# Ranking nanobody variants against an ArsR/SmtB family regulator

The target is a Bacillales transcription factor of the ArsR/SmtB metalloregulator family. The modelled site is largely helical, with hydrophobic side chains interspersed with charged ones.

Target sequence: MSDIEQLSEVCKLLGDKMRLTILSLLKERELCVYELVELLQTSQPNVSQHMRKLKAGGLVKETKKSQWVFYSLNMEDKPFLNEFFQYLPSQKEKVDAISCKDLNCCD

Starting nanobody: EVQLVESGGGLVQPGGSLTLSCAASGSISSFTLLAWYRQAPGKKRELVAGIFTSGYTFHMDSVKGRFTISRDNAKNSVYLQMNSLRAEDTAVYYCTAYYLYSPDGGMLEYWGQGTLVTVSS

Co-folded model of the target and the binder:
Amino acid sequence: MSDIEQLSEVCKLLGDKMRLTILSLLKERELCVYELVELLQTSQPNVSQHMRKLKAGGLVKETKKSQWVFYSLNMEDKPFLNEFFQYLPSQKEKVDAISCKDLNCCD
Amino acid sequence: EVQLVESGGGLVQPGGSLTLSCAASGSISSFTLLAWYRQAPGKKRELVAGIFTSGYTFHMDSVKGRFTISRDNAKNSVYLQMNSLRAEDTAVYYCTAYYLYSPDGGMLEYWGQGTLVTVSS
């Protein structure tokens, strides 16, 4: 997929408030699905549906750590994505308040 | 709410030049991305060029070296300089603006009504 075609798809994906919020949260650090559910105050199936779309669009990637799956922004090889990511709103206070011990996605 | 009005389209010979203008009814300095799309008859609308608030620009491969996007924040305007025009550049050209983090959520997208560019002998 060319850069211009990917950018067109990114604009369509970011038209959804939930996906924009997910990206803003992931800008702070990698997060597991349980953390995203807690931060977004929505259901796990809803989060999973959005994550599938973001992954298919090349905006996020998965990493397995032990028995947990973590999501992160896909920062590789796409300077125009880095431009979009710079404008994502800060979610640092919300993310810093989350304890992974309470969400069963860390040791 | 921002209104976008394109101008500068018209009939031009192959190899010729046009400058498209897009005037915004409000400030463009807060938009994350300003872009030009085009749609030729019977084809899907395609992104031609864009410019971020930072000044970072991008152009589709077929127009690189021929088209240049620019902006003038003081005039609330976006431009597309089109040189070395070809028949395949014939299309309706649309100005678009994107605001990435709206207080109402999501990314806001604004479109002009379009301006026709015809490249013909």
């Amino acid at each position: 997929m060319s850069d211009i075609e990917q950018l067109s798809e990114v604009c369509k994906l970011l038209g959804d408030k939930m996906r924009l919020t997910i990206l803003s949260l992931l800008k702070e650090r990698e997060l597991c699905v349980y953390e995203l559910v807690e931060l977004l105050q929505t259901s796990q199936p809803n989060v999973s549906q959005h994550m599938r779309k973001l992954k298919a669009g090349g905006l996020v990637k998965e990493t397995k750590k032990s028995q947990w799956v973590f999501y992160s922004l896909n920062m590789e090889d796409k300077p125009f994505l880095n431009e979009f990511f710079q404008y994502l709103p800060s979610q640092k206070e919300k993310v810093d308040a989350i304890s992974c011990k309470d969400l069963n996605c860390c040791d | 709410e921002v209104q976008l009005v394109e101008s500068g389209g018209g009939l031009v010979q192959p190899g010729g030049s046009l400058t498209l203008s897009c005037a915004a009814s409000g400030s463009i300095s807060s938009f994350t991305l300003l872009a030009w799309y085009r749609q030729a008859p019977g084809k899907k609308r395609e992104l031609v060029a864009g410019i971020f608030t930072s000044g970072y620009t991008f152009h589709m491969d077929s127009v690189k070296g021929r088209f240049t996007i620019s902006r003038d924040n003081a005039k609330n305007s976006v431009y597309l300089q089109m040189n070395s025009l070809r028949a395949e550049d014939t299309a309706v050209y649309y100005c678009t603006a994107y605001y990435l983090y709206s207080p109402d959520g999501g990314m806001l997208e604004y479109w002009g009504q379009g301006t026709l560019v015809t490249v013909s002998s």

All structures are computed, and every effect comes from comparing predicted interfaces, not from measurement. Numbering is sequential along each chain and follows no antibody scheme. Edits are always to the nanobody, and each trial is compared with its parent, the best design so far.

## CDR2 and the surrounding loops

Trial 1 combines Y56R and M107Y. Y56 rests on target P79, F80 and E83, while M107 lies against target C11 and L14 and forms a backbone hydrogen bond with L14. The predicted effect is strongly negative. No reliable pose emerges, and the result cannot separate the two edits.

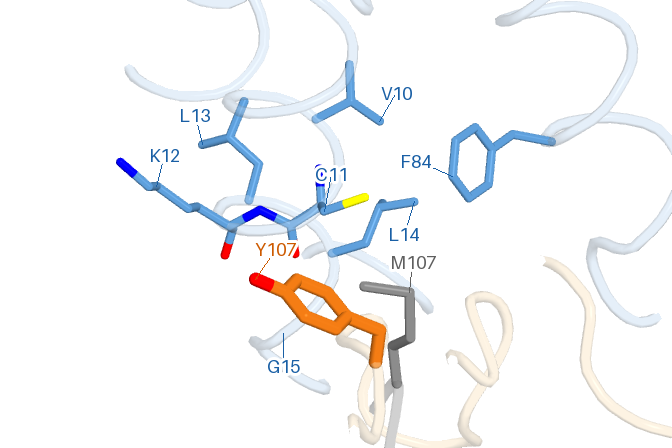
M107Y laid onto the parent's pose near target C11, L14 and F84, with the old side chain gray, the new one orange and target residues blue. Only one of the repeated predictions is pictured each time, with dashes for its possible hydrogen bonds; the description keeps to bonds found in a majority of the models.

Trial 2 makes F52R, replacing a CDR2 ring that sits against target F80, E83 and F84. This has a strongly negative predicted effect, and the nanobody's placement becomes uncertain. Although E83 is nearby, a charged group probably suits the two target phenylalanines poorly.

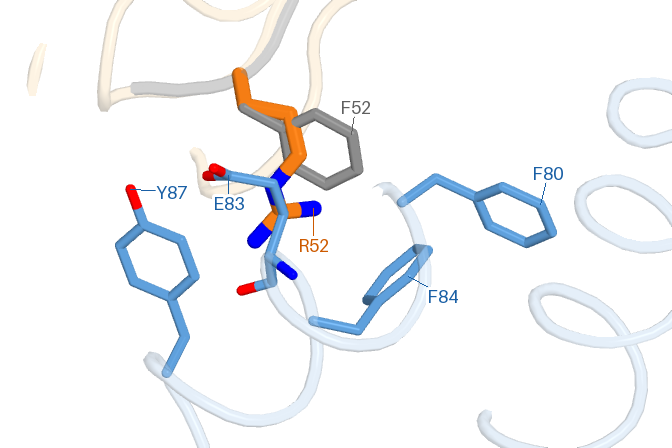
F52R laid onto the parent's pose beside target F80, E83 and F84.

Trial 3 pairs F52W, at the same aromatic patch, with S54M, at a serine that hydrogen bonds to target E83. The predicted effect is strongly negative, with no dependable pose. Tryptophan may be too large, or the missing serine hydroxyl may be responsible.

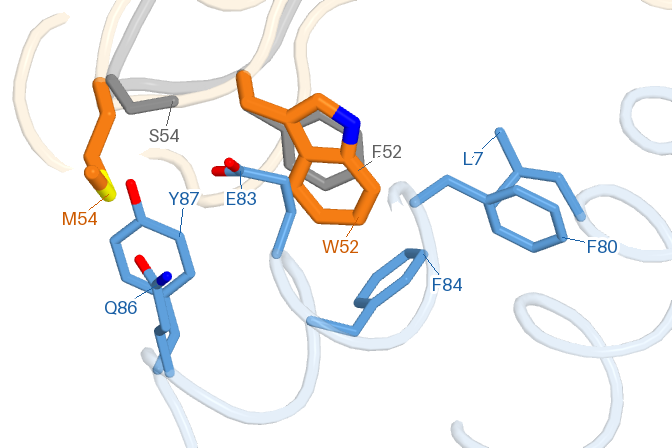
F52W and S54M laid onto the parent's pose near target F80, E83 and F84.

In trial 4, S54I replaces that serine and M107L replaces the methionine on target C11 and L14. Together they have a strongly negative predicted effect and leave the complex unresolved. Isoleucine cannot supply the side-chain hydrogen bond to E83, a plausible cause that this pair does not isolate.

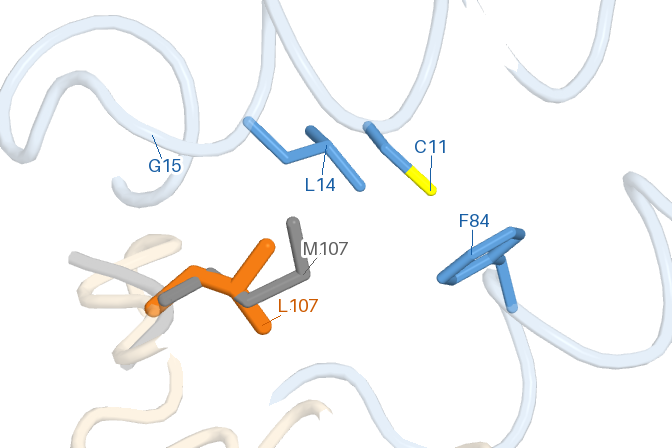
M107L laid onto the parent's pose near target C11, L14 and F84.

Trial 5, F58W, enlarges a CDR2 ring lying on target I4 and L7. Its predicted effect is strongly negative. There is no trustworthy pose to inspect, but since both residues are aromatic, size or shape is the likelier problem.

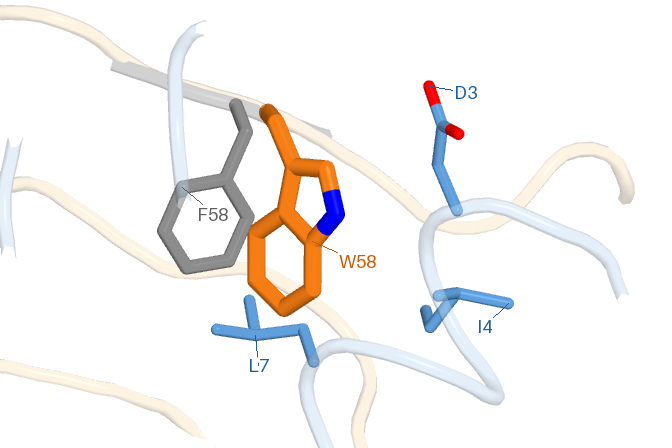
F58W beside target D3, I4 and L7.

Trial 6 introduces H59W and Y101W. H59 only grazes target I4, and Y101 in CDR3 brushes target L20 and P89. The predicted effect is strongly negative, and the pose is uncertain. Such light contacts do not explain the drop, though bulkier rings might disturb the loops themselves.

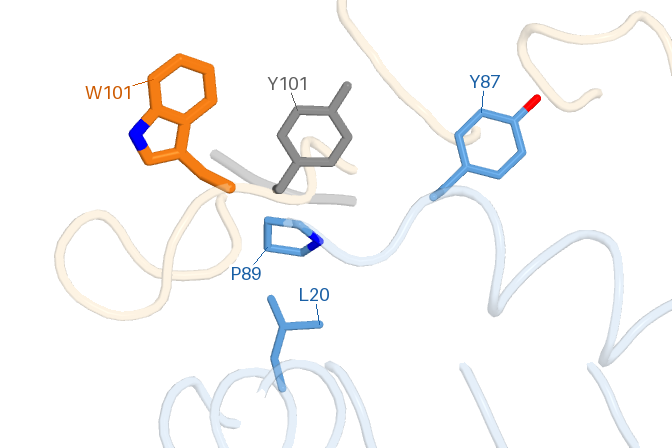
Y101W near target L20, Y87 and P89.

Trial 7 joins T32W, at a CDR1 residue touching target Y87, with Y56H, at the ring on target P79, F80 and E83. Here the predicted effect is negative. The new contacts cannot be read reliably, and either crowding at 32 or a smaller packing surface at 56 could contribute.

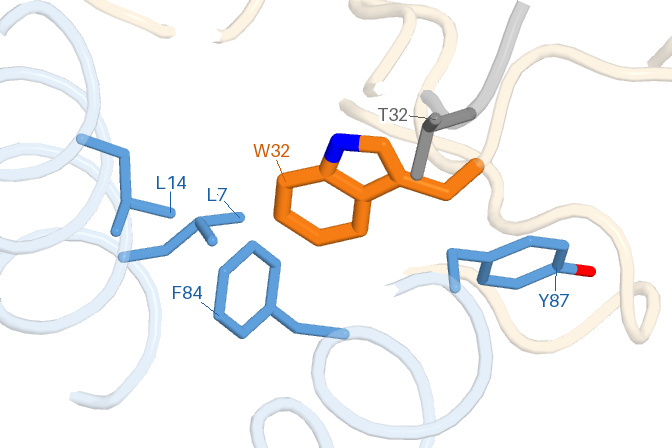
T32W near target L7, F84 and Y87.

Trial 8 tests F52L with Y98W. F52 meets target F80, E83 and F84, and Y98 in CDR3 covers target C11. The pair's predicted effect is strongly negative, with no settled placement. Both replacements are hydrophobic, which suggests that shape matters at one or both positions.

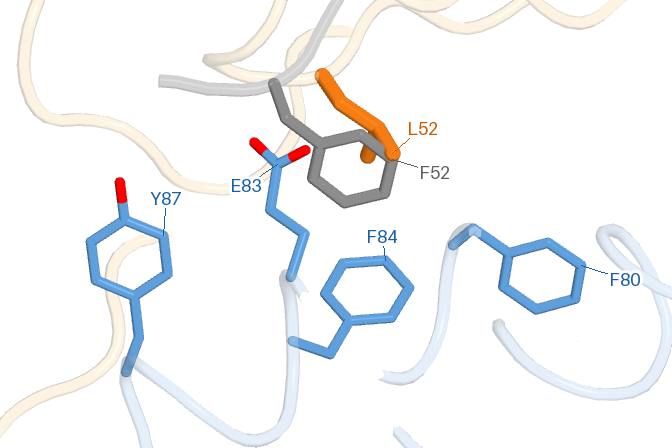
F52L beside target F80, E83 and F84.

Trial 9 makes Y98E and M107Y, changing two residues that touch target C11. A strongly negative predicted effect follows, and the complex is poorly defined. A charge at 98 or a rigid ring at 107 could each spoil the packing around the cysteine.

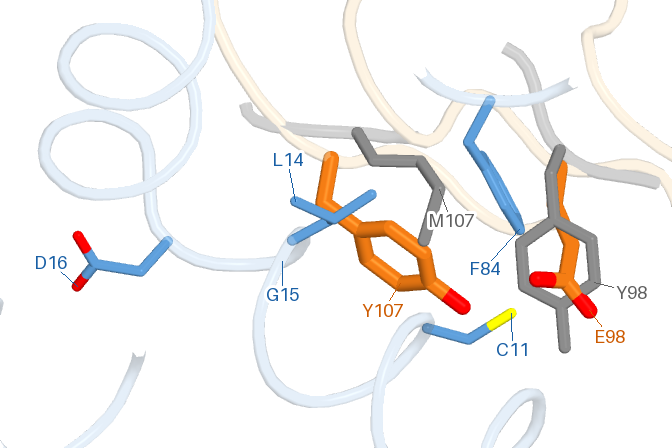
Y98E and M107Y laid onto the parent's pose near target C11 and L14.

Trial 10 takes Y56R alone, replacing the tyrosine on target P79, F80 and E83. The predicted effect is positive, and the edit is carried forward. R56 forms a salt bridge with E83 and a hydrogen bond to the P79 backbone, while binder F58 loses its contact with target I4. Pairing with the acid probably offers more than laying a ring against it. This also points to M107Y as the liability in trial 1.

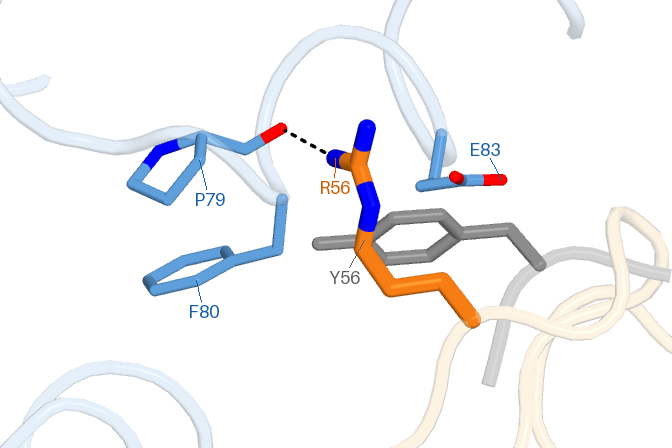
Y56R beside target P79, F80 and E83.

Trial 11 adds G50K and F58R. In this parent, G50 scarcely reaches target I4, and F58 leans on target D3 and F80. The predicted effect is strongly negative, and no credible pose remains. Two long, charged side chains probably fit this mostly nonpolar area badly, even with D3 close by.

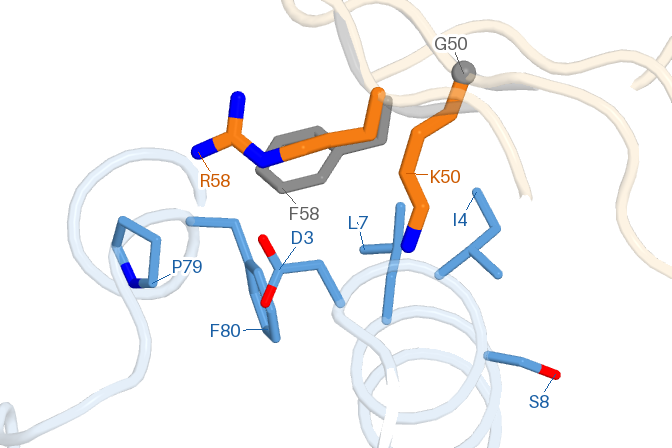
G50K and F58R laid onto the parent's pose near target D3, I4, L7 and F80.

## The CDR3 edge and the aromatic patch

Trial 12, G106Q, gives a side chain to a glycine that skims target L14 through K17 and L20. The predicted effect is neutral, so the parent stays. Q106 only brushes L20. Elsewhere, binder M60 gains contact with target I4 and binder M107 loses its backbone hydrogen bond, changes that may offset each other.

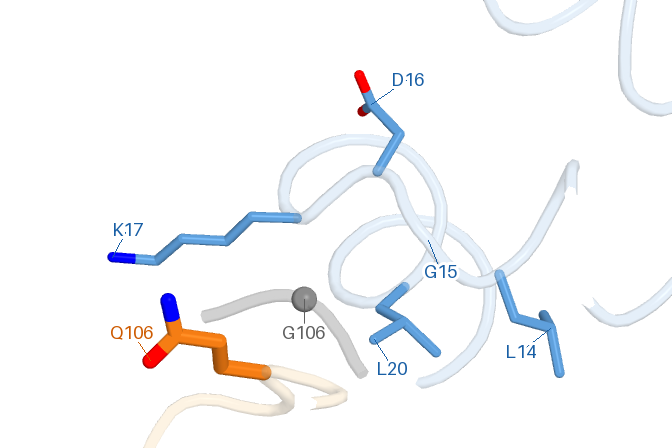
G106Q near target L14, K17 and L20.

Trial 13 makes F52K, where the ring now contacts target L7, F80, E83 and F84. Lysine has a strongly negative predicted effect and gives no reliable pose. As with arginine, a possible pairing with E83 seems unable to make up for the lost ring.

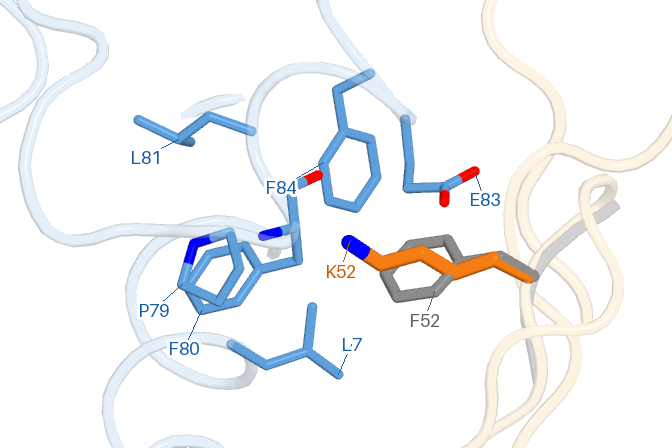
F52K laid onto the parent's pose among target L7, F80, E83 and F84.

Trial 14 is G105Y, at a CDR3 glycine in light contact with target K17 and L20. Its predicted effect is positive, and Y105 joins R56 in the parent. The tyrosine itself only grazes target G15 and K17, but binder P103 now settles against target L20 and T21. The benefit may therefore be indirect, with the loss of a flexible glycine favoring a loop shape that fits better.

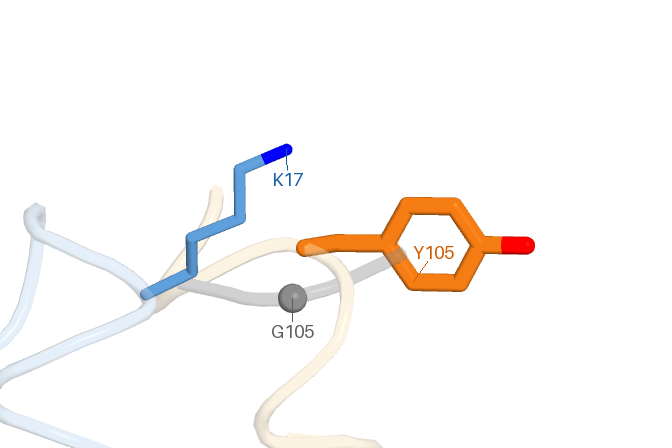
G105Y beside target K17.

## Packing positions in CDR3 and CDR2

Trial 15, L100F, changes a CDR3 leucine nestled among target L20, F84, Y87 and L88. The predicted effect is negative. F100 keeps L20 and Y87 but loses F84 and L88, and binder P103 comes away from target T21. The flat ring apparently fits this space less well than a branched side chain.

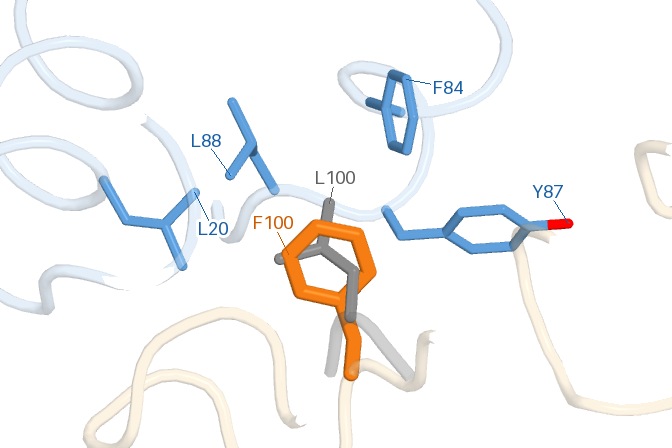
L100F among target L20, F84, Y87 and L88.

Trial 16 combines F58L and M107L. F58 touches target D3, L7 and F80, and M107 touches target C11, L14 and F84. The pair has a positive predicted effect, and both edits are kept. L58 retains L7 and F80 but leaves D3, while L107 preserves the methionine's contacts, including the backbone hydrogen bond to L14. The contacts do not clearly explain the gain, and neither edit can take the credit alone. Leucine's acceptance at 107 does cast suspicion on S54I in trial 4, although the parent differs.

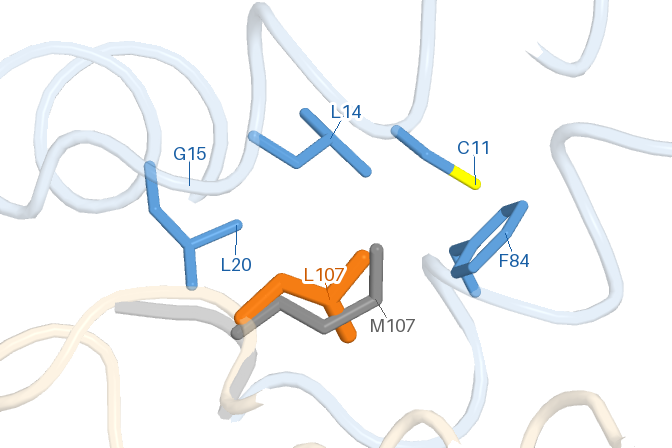
M107L beside target C11, L14 and F84.

Trial 17 makes P103T, at the proline lying on target L20, T21 and P89. The predicted effect is negligible, and the parent keeps proline. Threonine reaches the same residues, so the proline ring appears dispensable for this contact.

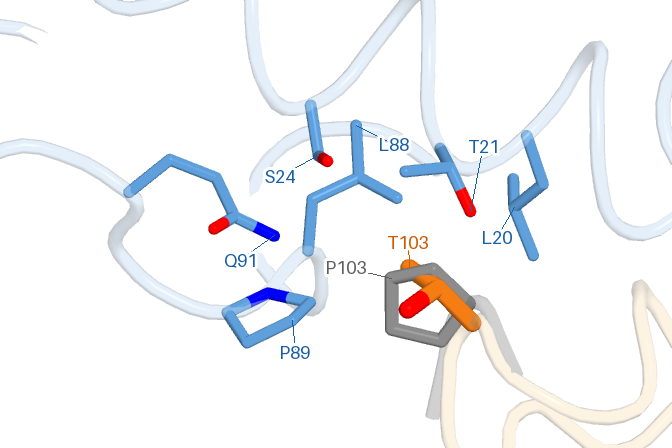
P103T near target L20, T21 and P89.

Trial 18, F52E, puts an acid in place of the ring on target L7, F80, E83 and F84. The predicted effect is strongly negative, with no clear placement. Glutamate might repel E83, but basic residues also fare badly here, so lost hydrophobic packing is the likelier common cause.

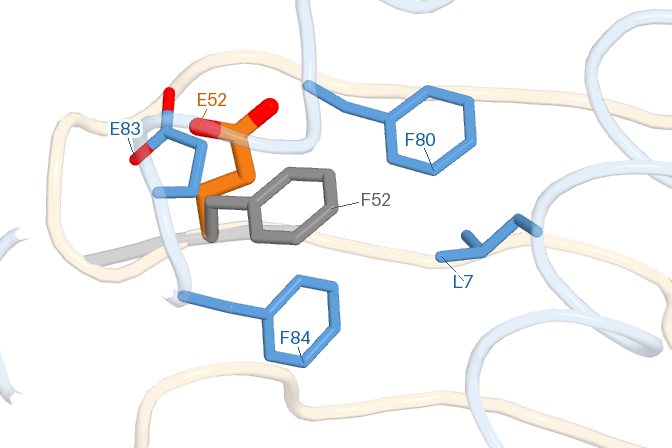
F52E laid onto the parent's pose among target L7, F80, E83 and F84.

Trial 19 tests Y98E alone, at the tyrosine covering target C11. It has a strongly negative predicted effect and leaves the pose in doubt. Trading a ring for a charge probably disrupts nonpolar packing, which may also have contributed in trial 9.

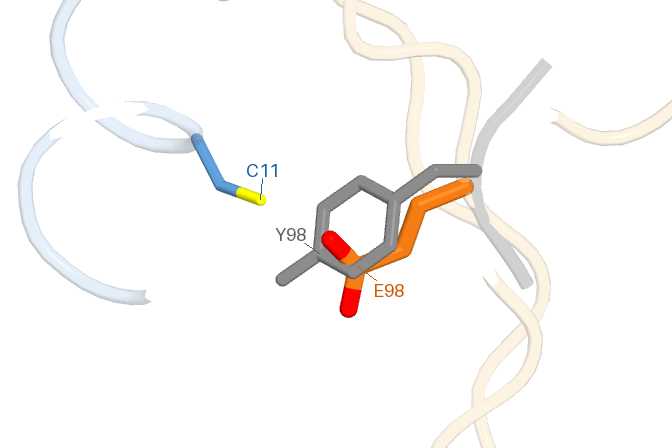
Y98E beside target C11.

## The whole interface

The best design is the one from trial 16, carrying Y56R, F58L, G105Y and M107L. Relative to the start, the combined predicted effect is strongly positive, and the interface is modelled with confidence.

Best design: EVQLVESGGGLVQPGGSLTLSCAASGSISSFTLLAWYRQAPGKKRELVAGIFTSGRTLHMDSVKGRFTISRDNAKNSVYLQMNSLRAEDTAVYYCTAYYLYSPDYGLLEYWGQGTLVTVSS

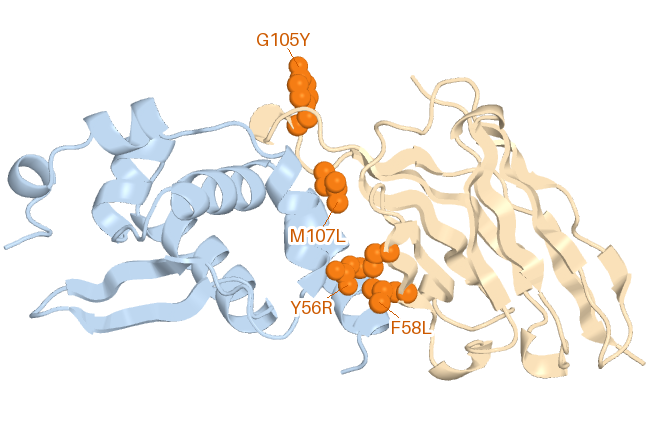
The whole complex, with the target pale blue, the nanobody pale orange and the side chains changed by Y56R, F58L, G105Y and M107L as orange spheres.

The predictions favor a closely fitted hydrophobic center. Its best-supported positions are phenylalanine at binder 52, against target L7, F80, E83 and F84, and tyrosine at 98, over target C11. Leucine is preferred to phenylalanine at 100, and leucines at 58 and 107 are favored as a pair. Binder T32, L33, L47 and M60 also contact the target, though none is tested alone.

Around that center, the predictions favor polar partners for target E83: arginine at binder 56 for a salt bridge and, less certainly, serine at 54 for a hydrogen bond. In CDR3, tyrosine is preferred to glycine at 105, and either proline or threonine serves at 103. They disfavor charge at 52, an acid at 98, tryptophan at 58 and probably tyrosine at 107.